A binder for this site on FlbT, a flagellar biosynthesis repressor from Hyphomicrobiales, has to cover a mostly helical surface of nonpolar side chains while accommodating the serines and charged groups among them.

The target sequence, possibly one domain of the protein: MIISLKPKSKFYLNGAVVQVDRKVNVQLLNDAVFLLDIHVMQEADARTPLRQLYFVLQAALMDPKSAPAVHGLLASMLPALNSSFENAEVLAGLQVVAKQIGSERYFDAMKTIRGLFPIEDDILRPKSTESAEPIVTVSAA

The starting design, a 65-residue minibinder: NKEEILENLVEKIVELYRYFDERFEESDDDGEDDERNFIFYRLLRVLERIFEWFEEEIKELERNQ

A model of the two together, with the target as the first chain:
Amino acid sequence: MIISLKPKSKFYLNGAVVQVDRKVNVQLLNDAVFLLDIHVMQEADARTPLRQLYFVLQAALMDPKSAPAVHGLLASMLPALNSSFENAEVLAGLQVVAKQIGSERYFDAMKTIRGLFPIEDDILRPKSTESAEPIVTVSAA
Amino acid sequence: NKEEILENLVEKIVELYRYFDERFEESDDDGEDDERNFIFYRLLRVLERIFEWFEEEIKELERNQ
Repeated sequence: MIISLKPKSKFYLNGAVVQVDRKVNVQLLNDAVFLLDIHVMQEADARTPLRQLYFVLQAALMDPKSAPAVHGLLASMLPALNSSFENAEVLAGLQVVAKQIGSERYFDAMKTIRGLFPIEDDILRPKSTESAEPIVTVSAA
Repeated sequence: NKEEILENLVEKIVELYRYFDERFEESDDDGEDDERNFIFYRLLRVLERIFEWFEEEIKELERNQ
């Protein structure tokens, strides 16, 4: 697998924080736990239930030494989140996440949760007025 | 039992908060670990938000009694 990195970008590799001083391509020759800087959630953005779950998973991934303690919290959050959401796609996604966490696949769980973010945003967004139609669709008439 | 689920969650949040708070006090070396310590400090703030969110759920359950 090849990772393209911009100058000063960071990524996490097997619990280490790596920063590059120039544009480089990095090839992973073996399996490794990594997280690109663009997928690192900032604390200020962890303000929704699914983003908070993502951030806790991120902490387990970034610090393997603390992962057992963090896993205990993750196992307690899943039932609470399942009771708080009614959306079928979120609940189905949380079932996948529960399996991934149970197998200690924290990176995979984070990826699954990112796919749920648009759905969470729709749930949490105030009802908008009728949205503008796609301009392309209207012009086809 | 929703109450038991939420109480167990709150207990785990407090336990993890103490775990990291003690680690920060023991890790006074500010060398190459600054980035990791900064990440853990941010986790403590997120734990407070998780606690507040589920605490509101508990309050809502109490109102329905």

Every structure and outcome here reflects a computed view of the interface, not a laboratory measurement. Each mutant is made from the current lead, the best binder so far, and compared with it.

The first mutant changes binder Leu9 to Val and Phe54 to Tyr. Leu9, in helix 1, rests on target Ser76 and Met77, and Phe54, in helix 2, on target Ala80. The predicted outcome for binding is an improvement, and both edits are kept. The new residues retain those partners, while binder Ile13 now reaches target Leu73. The smaller valine may let helix 1 settle differently, though neither edit is tested alone.

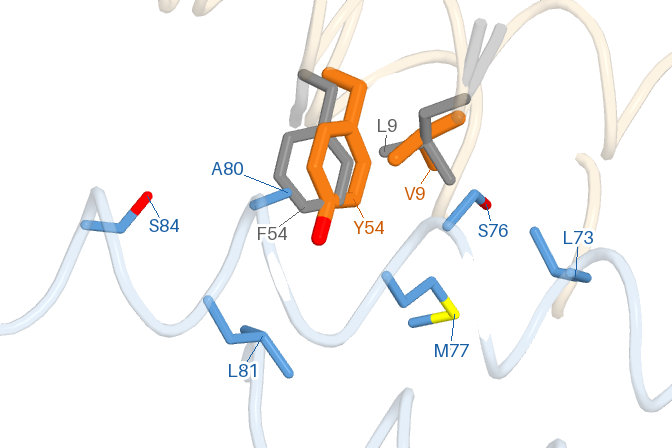
Leu9 to Val and Phe54 to Tyr near target Ser76, Met77 and Ala80, with old side chains gray, new ones orange and target residues blue. These views use one predicted model apiece and draw its polar contacts as dashes; some don't hold up in repeat predictions, and the text doesn't count them.

Arg49 to Gln alters a helix 2 residue that hydrogen-bonds to the backbone of target Glu43 and lies against target Arg47. The computed verdict is essentially unchanged binding, so the current lead stays. Glutamine only grazes target Ala46 and Arg47. Relief from charge repulsion may offset the lost hydrogen bond.

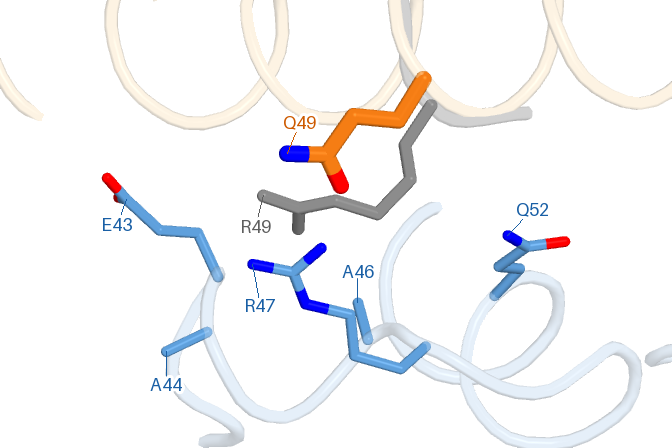
Arg49 to Gln near target Glu43, Ala46 and Arg47.

Arg23 to Leu, in helix 1, replaces a residue that forms a salt bridge with target Asp63, hydrogen-bonds to Ser66 and sits beside Lys65. Once it is introduced, the modelled interaction persists much as before, and the edit is dropped. Leucine just brushes target Ser66, but binder Tyr19 gains a hydrogen bond to that serine, perhaps compensating.

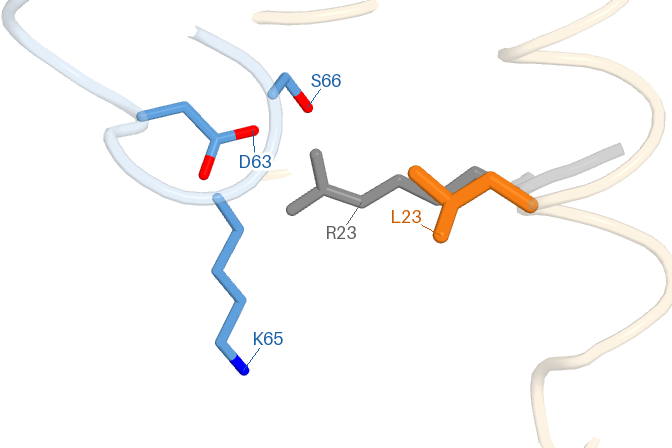
Arg23 to Leu beside target Asp63, Lys65 and Ser66.

Tyr19 to Ser edits a helix 1 residue that covers target Ser66 and Ala69 and hydrogen-bonds to the Lys65 backbone. It appears to impair predicted binding. Serine makes no lasting contact, probably because it is too short to deliver its hydroxyl or replace the ring's packing.

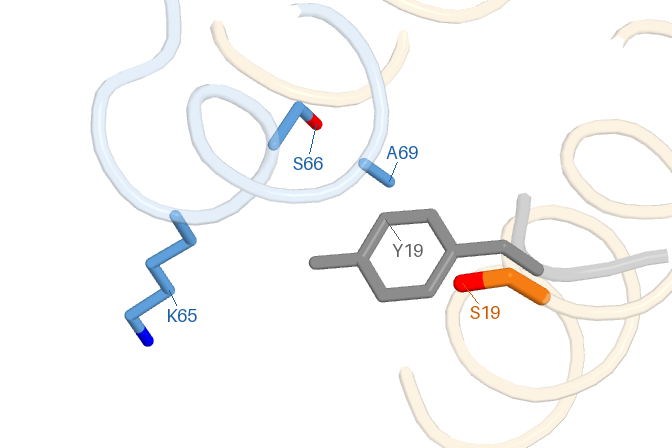
Tyr19 to Ser with target Lys65, Ser66 and Ala69.

Lys2 to Gln and Leu16 to Lys come together in helix 1, where Lys2 touches target Ser83 and Leu16 nestles among target Ala69, Val70 and Leu73. The pair seems to hurt modelled binding badly, and the binder can no longer be placed reliably. A charge in that nonpolar patch is the likelier cause, though it is not isolated.

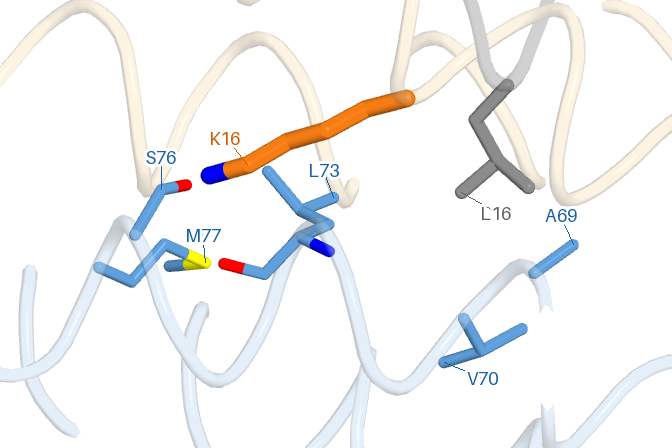
Leu16 to Lys, laid onto the earlier pose, near target Ala69, Val70 and Leu73.

Another mutant combines Ile5 to Thr, Arg42 to Thr and Glu55 to Lys. Ile5, in helix 1, contacts target Pro79 and Ala80; in helix 2, Arg42 pairs with target Glu43 and Glu55 has no regular partner. The predicted outcome is little change, and none is kept. Both threonines retain the packing, and Lys55 stays free. Binder Arg49 takes up a salt bridge to target Glu43, which may replace the one lost.

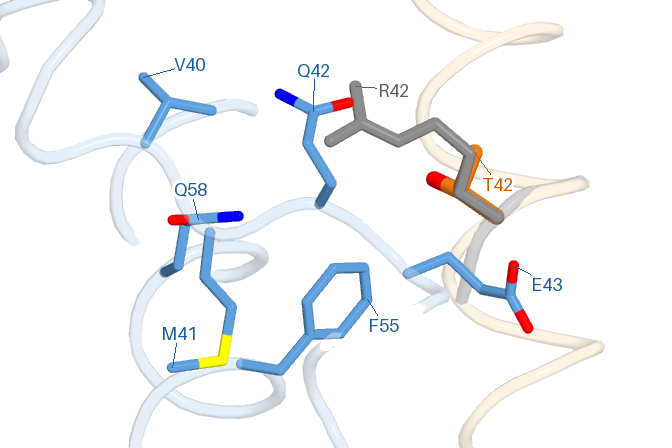
Arg42 to Thr near target Gln42, Glu43 and Phe55.

Ile5 to Phe, Val9 to Ile and Arg36 to Met are tried together. Ile5 meets target Pro79 and Ala80, Val9 meets Ser76 and Met77, and Arg36, in helix 2, touches target Asp63 near Lys65. The computed verdict is greatly reduced binding, with no dependable arrangement of the complex. Added bulk at positions 5 and 9 could crowd helix 1, but the effects cannot be separated.

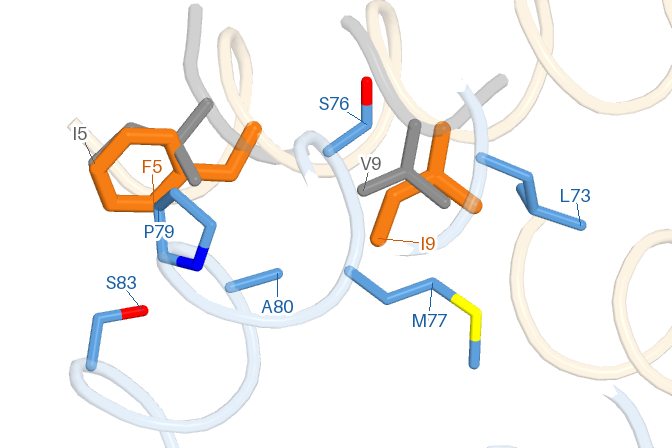
Val9 to Ile and Ile5 to Phe facing target Ser76, Met77, Pro79 and Ala80.

Lys2 to Ser, Leu16 to Gln and Phe20 to Trp all fall in helix 1. On the target, the old residues touch Ser83, the patch around Val70, and Ser66, respectively. Once these edits are introduced, the predicted interaction weakens sharply and its geometry becomes uncertain. A polar amide on the nonpolar patch could be responsible, as could the larger ring.

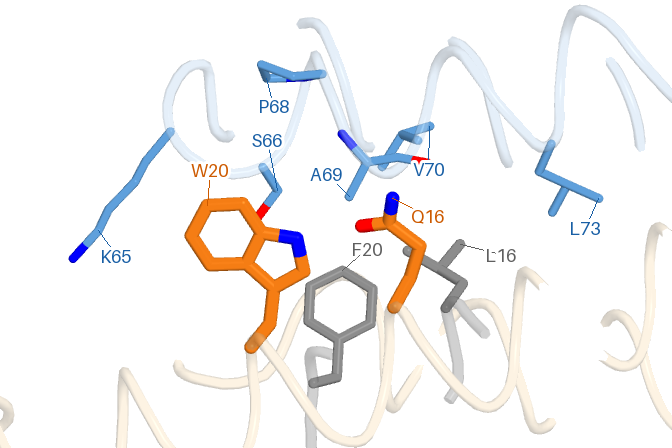
Leu16 to Gln and Phe20 to Trp, laid onto the earlier pose, near target Ser66, Ala69, Val70 and Leu73.

Leu16 to Pro, Phe20 to Leu and Arg36 to Tyr replace residues touching that same patch, target Ser66 and target Asp63, respectively. The combination appears to impair computed binding severely, leaving no trustworthy contacts to read. Proline lacks a backbone amide hydrogen and plausibly disrupts helix 1, although the other edits may contribute.

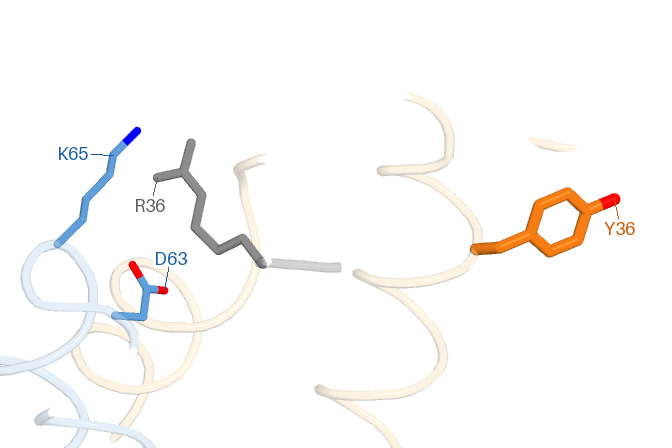
Arg36 to Tyr, laid onto the earlier pose, beside target Asp63 and Lys65.

Leu16 to Ile, alone, reshapes the side chain lying on target Ala69, Val70 and Leu73. It seems to hurt predicted binding. Isoleucine keeps Ala69 and Leu73 but misses Val70, suggesting that this patch needs leucine's shape as well as its nonpolar character.

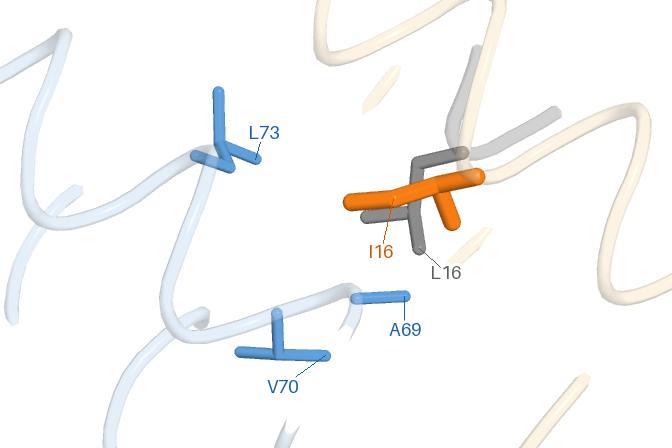
Leu16 to Ile against target Ala69, Val70 and Leu73.

Val9 to Tyr changes the binder residue over target Ser76 and Met77. The expected outcome for binding is a steep decline, with no well-defined placement. Since leucine and valine both fit here, the aromatic ring is probably too large.

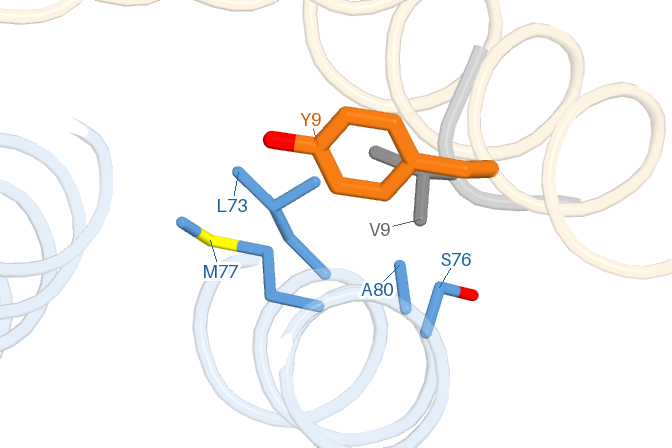
Val9 to Tyr among target Leu73, Ser76, Met77 and Ala80.

Arg42 to Gln and Tyr54 to Glu alter the helix 2 residues that form a salt bridge with target Glu43 and cover target Ala80. The modelled verdict is reduced binding. Gln42 still touches Glu43 without the charge pairing, and Glu54 loses hold of the target. An earlier mutant tolerates losing Arg42, so the missing ring is the stronger suspect, though unproven.

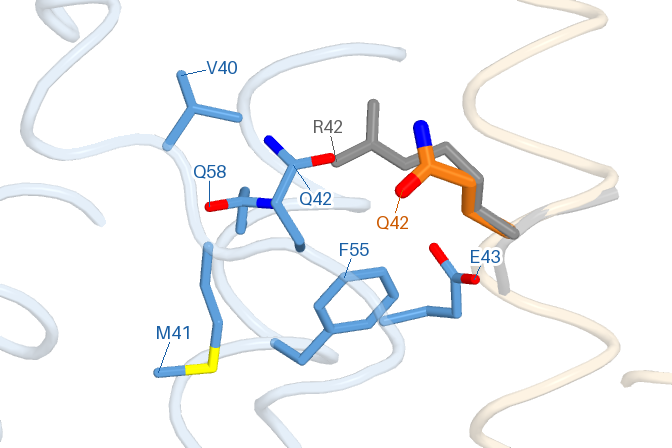
Arg42 to Gln near target Gln42, Glu43 and Phe55.

Lys12 to Met is paired with Arg49 to Gln. Lys12, in helix 1, lies across target Gly72, Leu73 and Ser76, while Arg49 meets target Glu43 and Arg47. With both introduced, the predicted interaction weakens greatly, and no reliable complex emerges. Gln49 alone is about neutral, which points to Met12 or the combination; the contacts do not reveal why.

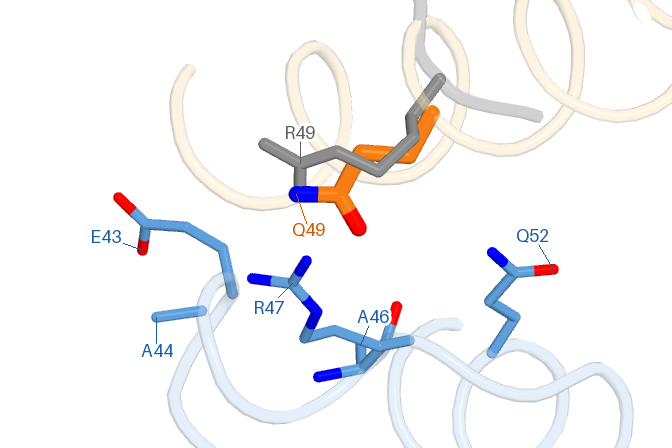
Arg49 to Gln with target Glu43, Arg47 and Gln52.

Ile13 to Phe and Arg23 to Ile change helix 1 where Ile13 touches target Leu73 and Arg23 engages target Asp63, Lys65 and Ser66. Together they appear to impair modelled binding. Phe13 only skims Leu73, and Ile23 scarcely reaches Ser66. Leucine is tolerated at 23, so a poorly fitting ring is plausible, but isoleucine's branching could also matter.

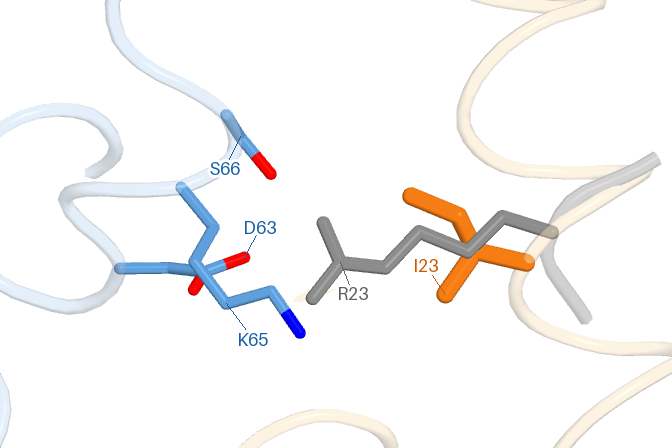
Arg23 to Ile beside target Asp63, Lys65 and Ser66.

Lys12 to Tyr swaps the binder side chain spanning target Gly72, Leu73 and Ser76. In the prediction, it seems to hurt binding. Tyrosine touches the same residues, so the contacts leave the decline unexplained.

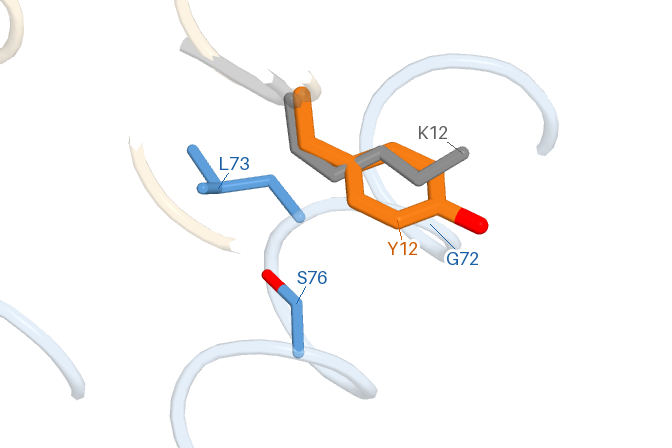
Lys12 to Tyr over target Gly72, Leu73 and Ser76.

Leu43 to Ile is made in helix 2, where leucine presses on target Phe55 and Ala59. The predicted outcome is a large improvement, and this mutant becomes the current lead. Ile43 itself holds only Ala59, but binder Phe20 gains target Val70 and binder Ile39 gains target Tyr12. The altered branching may let both helices seat better.

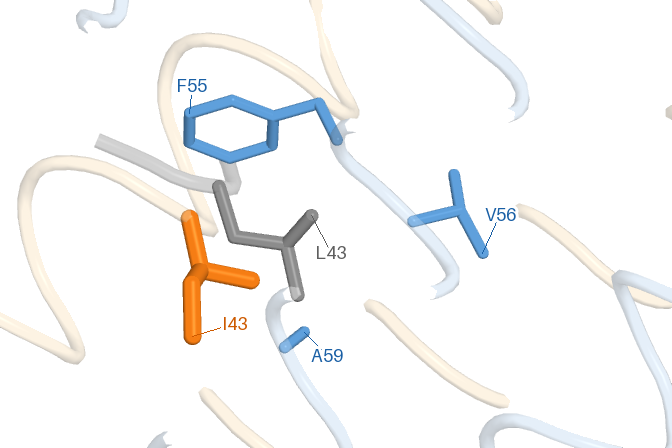
Leu43 to Ile by target Phe55, Val56 and Ala59.

Lys12 to Asp, Ile13 to Thr and Trp53 to Tyr arrive together. Lys12 spans target Gly72, Leu73 and Ser76, Ile13 touches Leu73, and Trp53, in helix 2, covers target Pro49 and Gln52. The computed verdict is improved binding, and all three are kept. Asp12 retains its neighbours and hydrogen-bonds to Ser76, Thr13 grazes Leu73, and Tyr53 keeps Pro49. Binder Tyr19 adds a hydrogen bond to the target Ser66 backbone, and binder Arg49 pairs with target Glu43, while binder Arg23 loses its salt bridge. The new polar contacts may explain the gain, but no single edit can be credited.

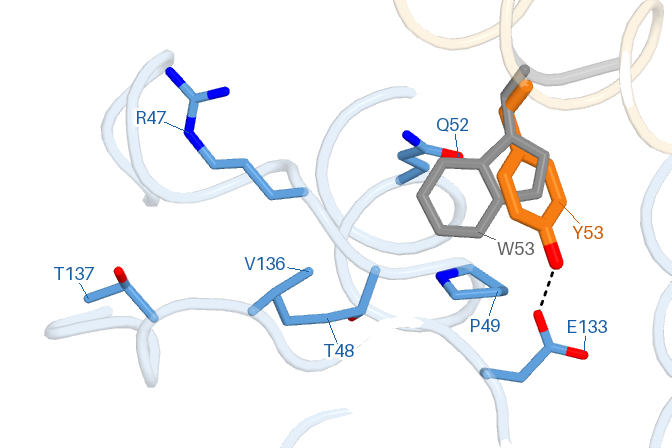
Trp53 to Tyr near target Arg47, Pro49 and Gln52.

This mutant is the best overall and is predicted to bind far better than the start, with a confidently modelled interface. It carries Val9, Asp12, Thr13, Ile43, Tyr53 and Tyr54.

Its sequence: NKEEILENVVEDTVELYRYFDERFEESDDDGEDDERNFIFYRILRVLERIFEYYEEEIKELERNQ

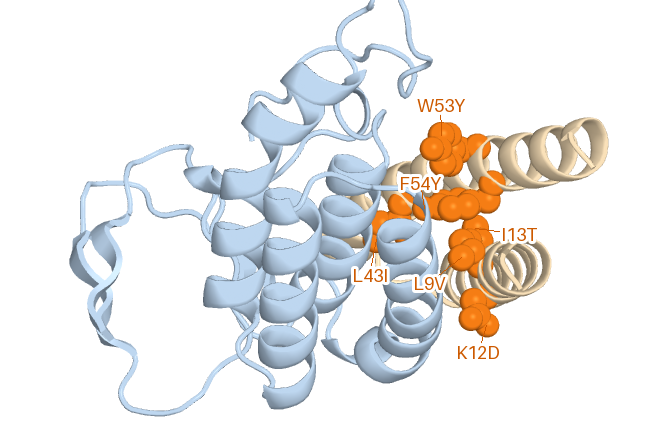
The final complex, with the target pale blue, the binder pale orange and side chains that differ from the start as orange spheres.

Along binder helix 1, the predictions favor a compact aliphatic residue at 9 against target Ser76 and Met77, leucine at 16 on target Ala69, Val70 and Leu73, and tyrosine at 19 reaching the target backbone at Lys65 and Ser66. Position 12 is charged in the favored designs, with aspartate able to hydrogen-bond to target Ser76.

Along helix 2, the clearest preference is isoleucine at 43, which sits by target Phe55 and Ala59 in the final complex. Nonpolar Ile39 and Val46 flank it, and Arg45 and Arg49 pair with target Glu43, although individual binder arginines appear replaceable. The predictions argue against tyrosine at 9 or 12, serine at 19 and even isoleucine at 16. Less firmly, because those edits come in combinations, they also disfavor polar residues or proline at 16, methionine at 12, bulky rings at 5 or 13, and an acid at 54.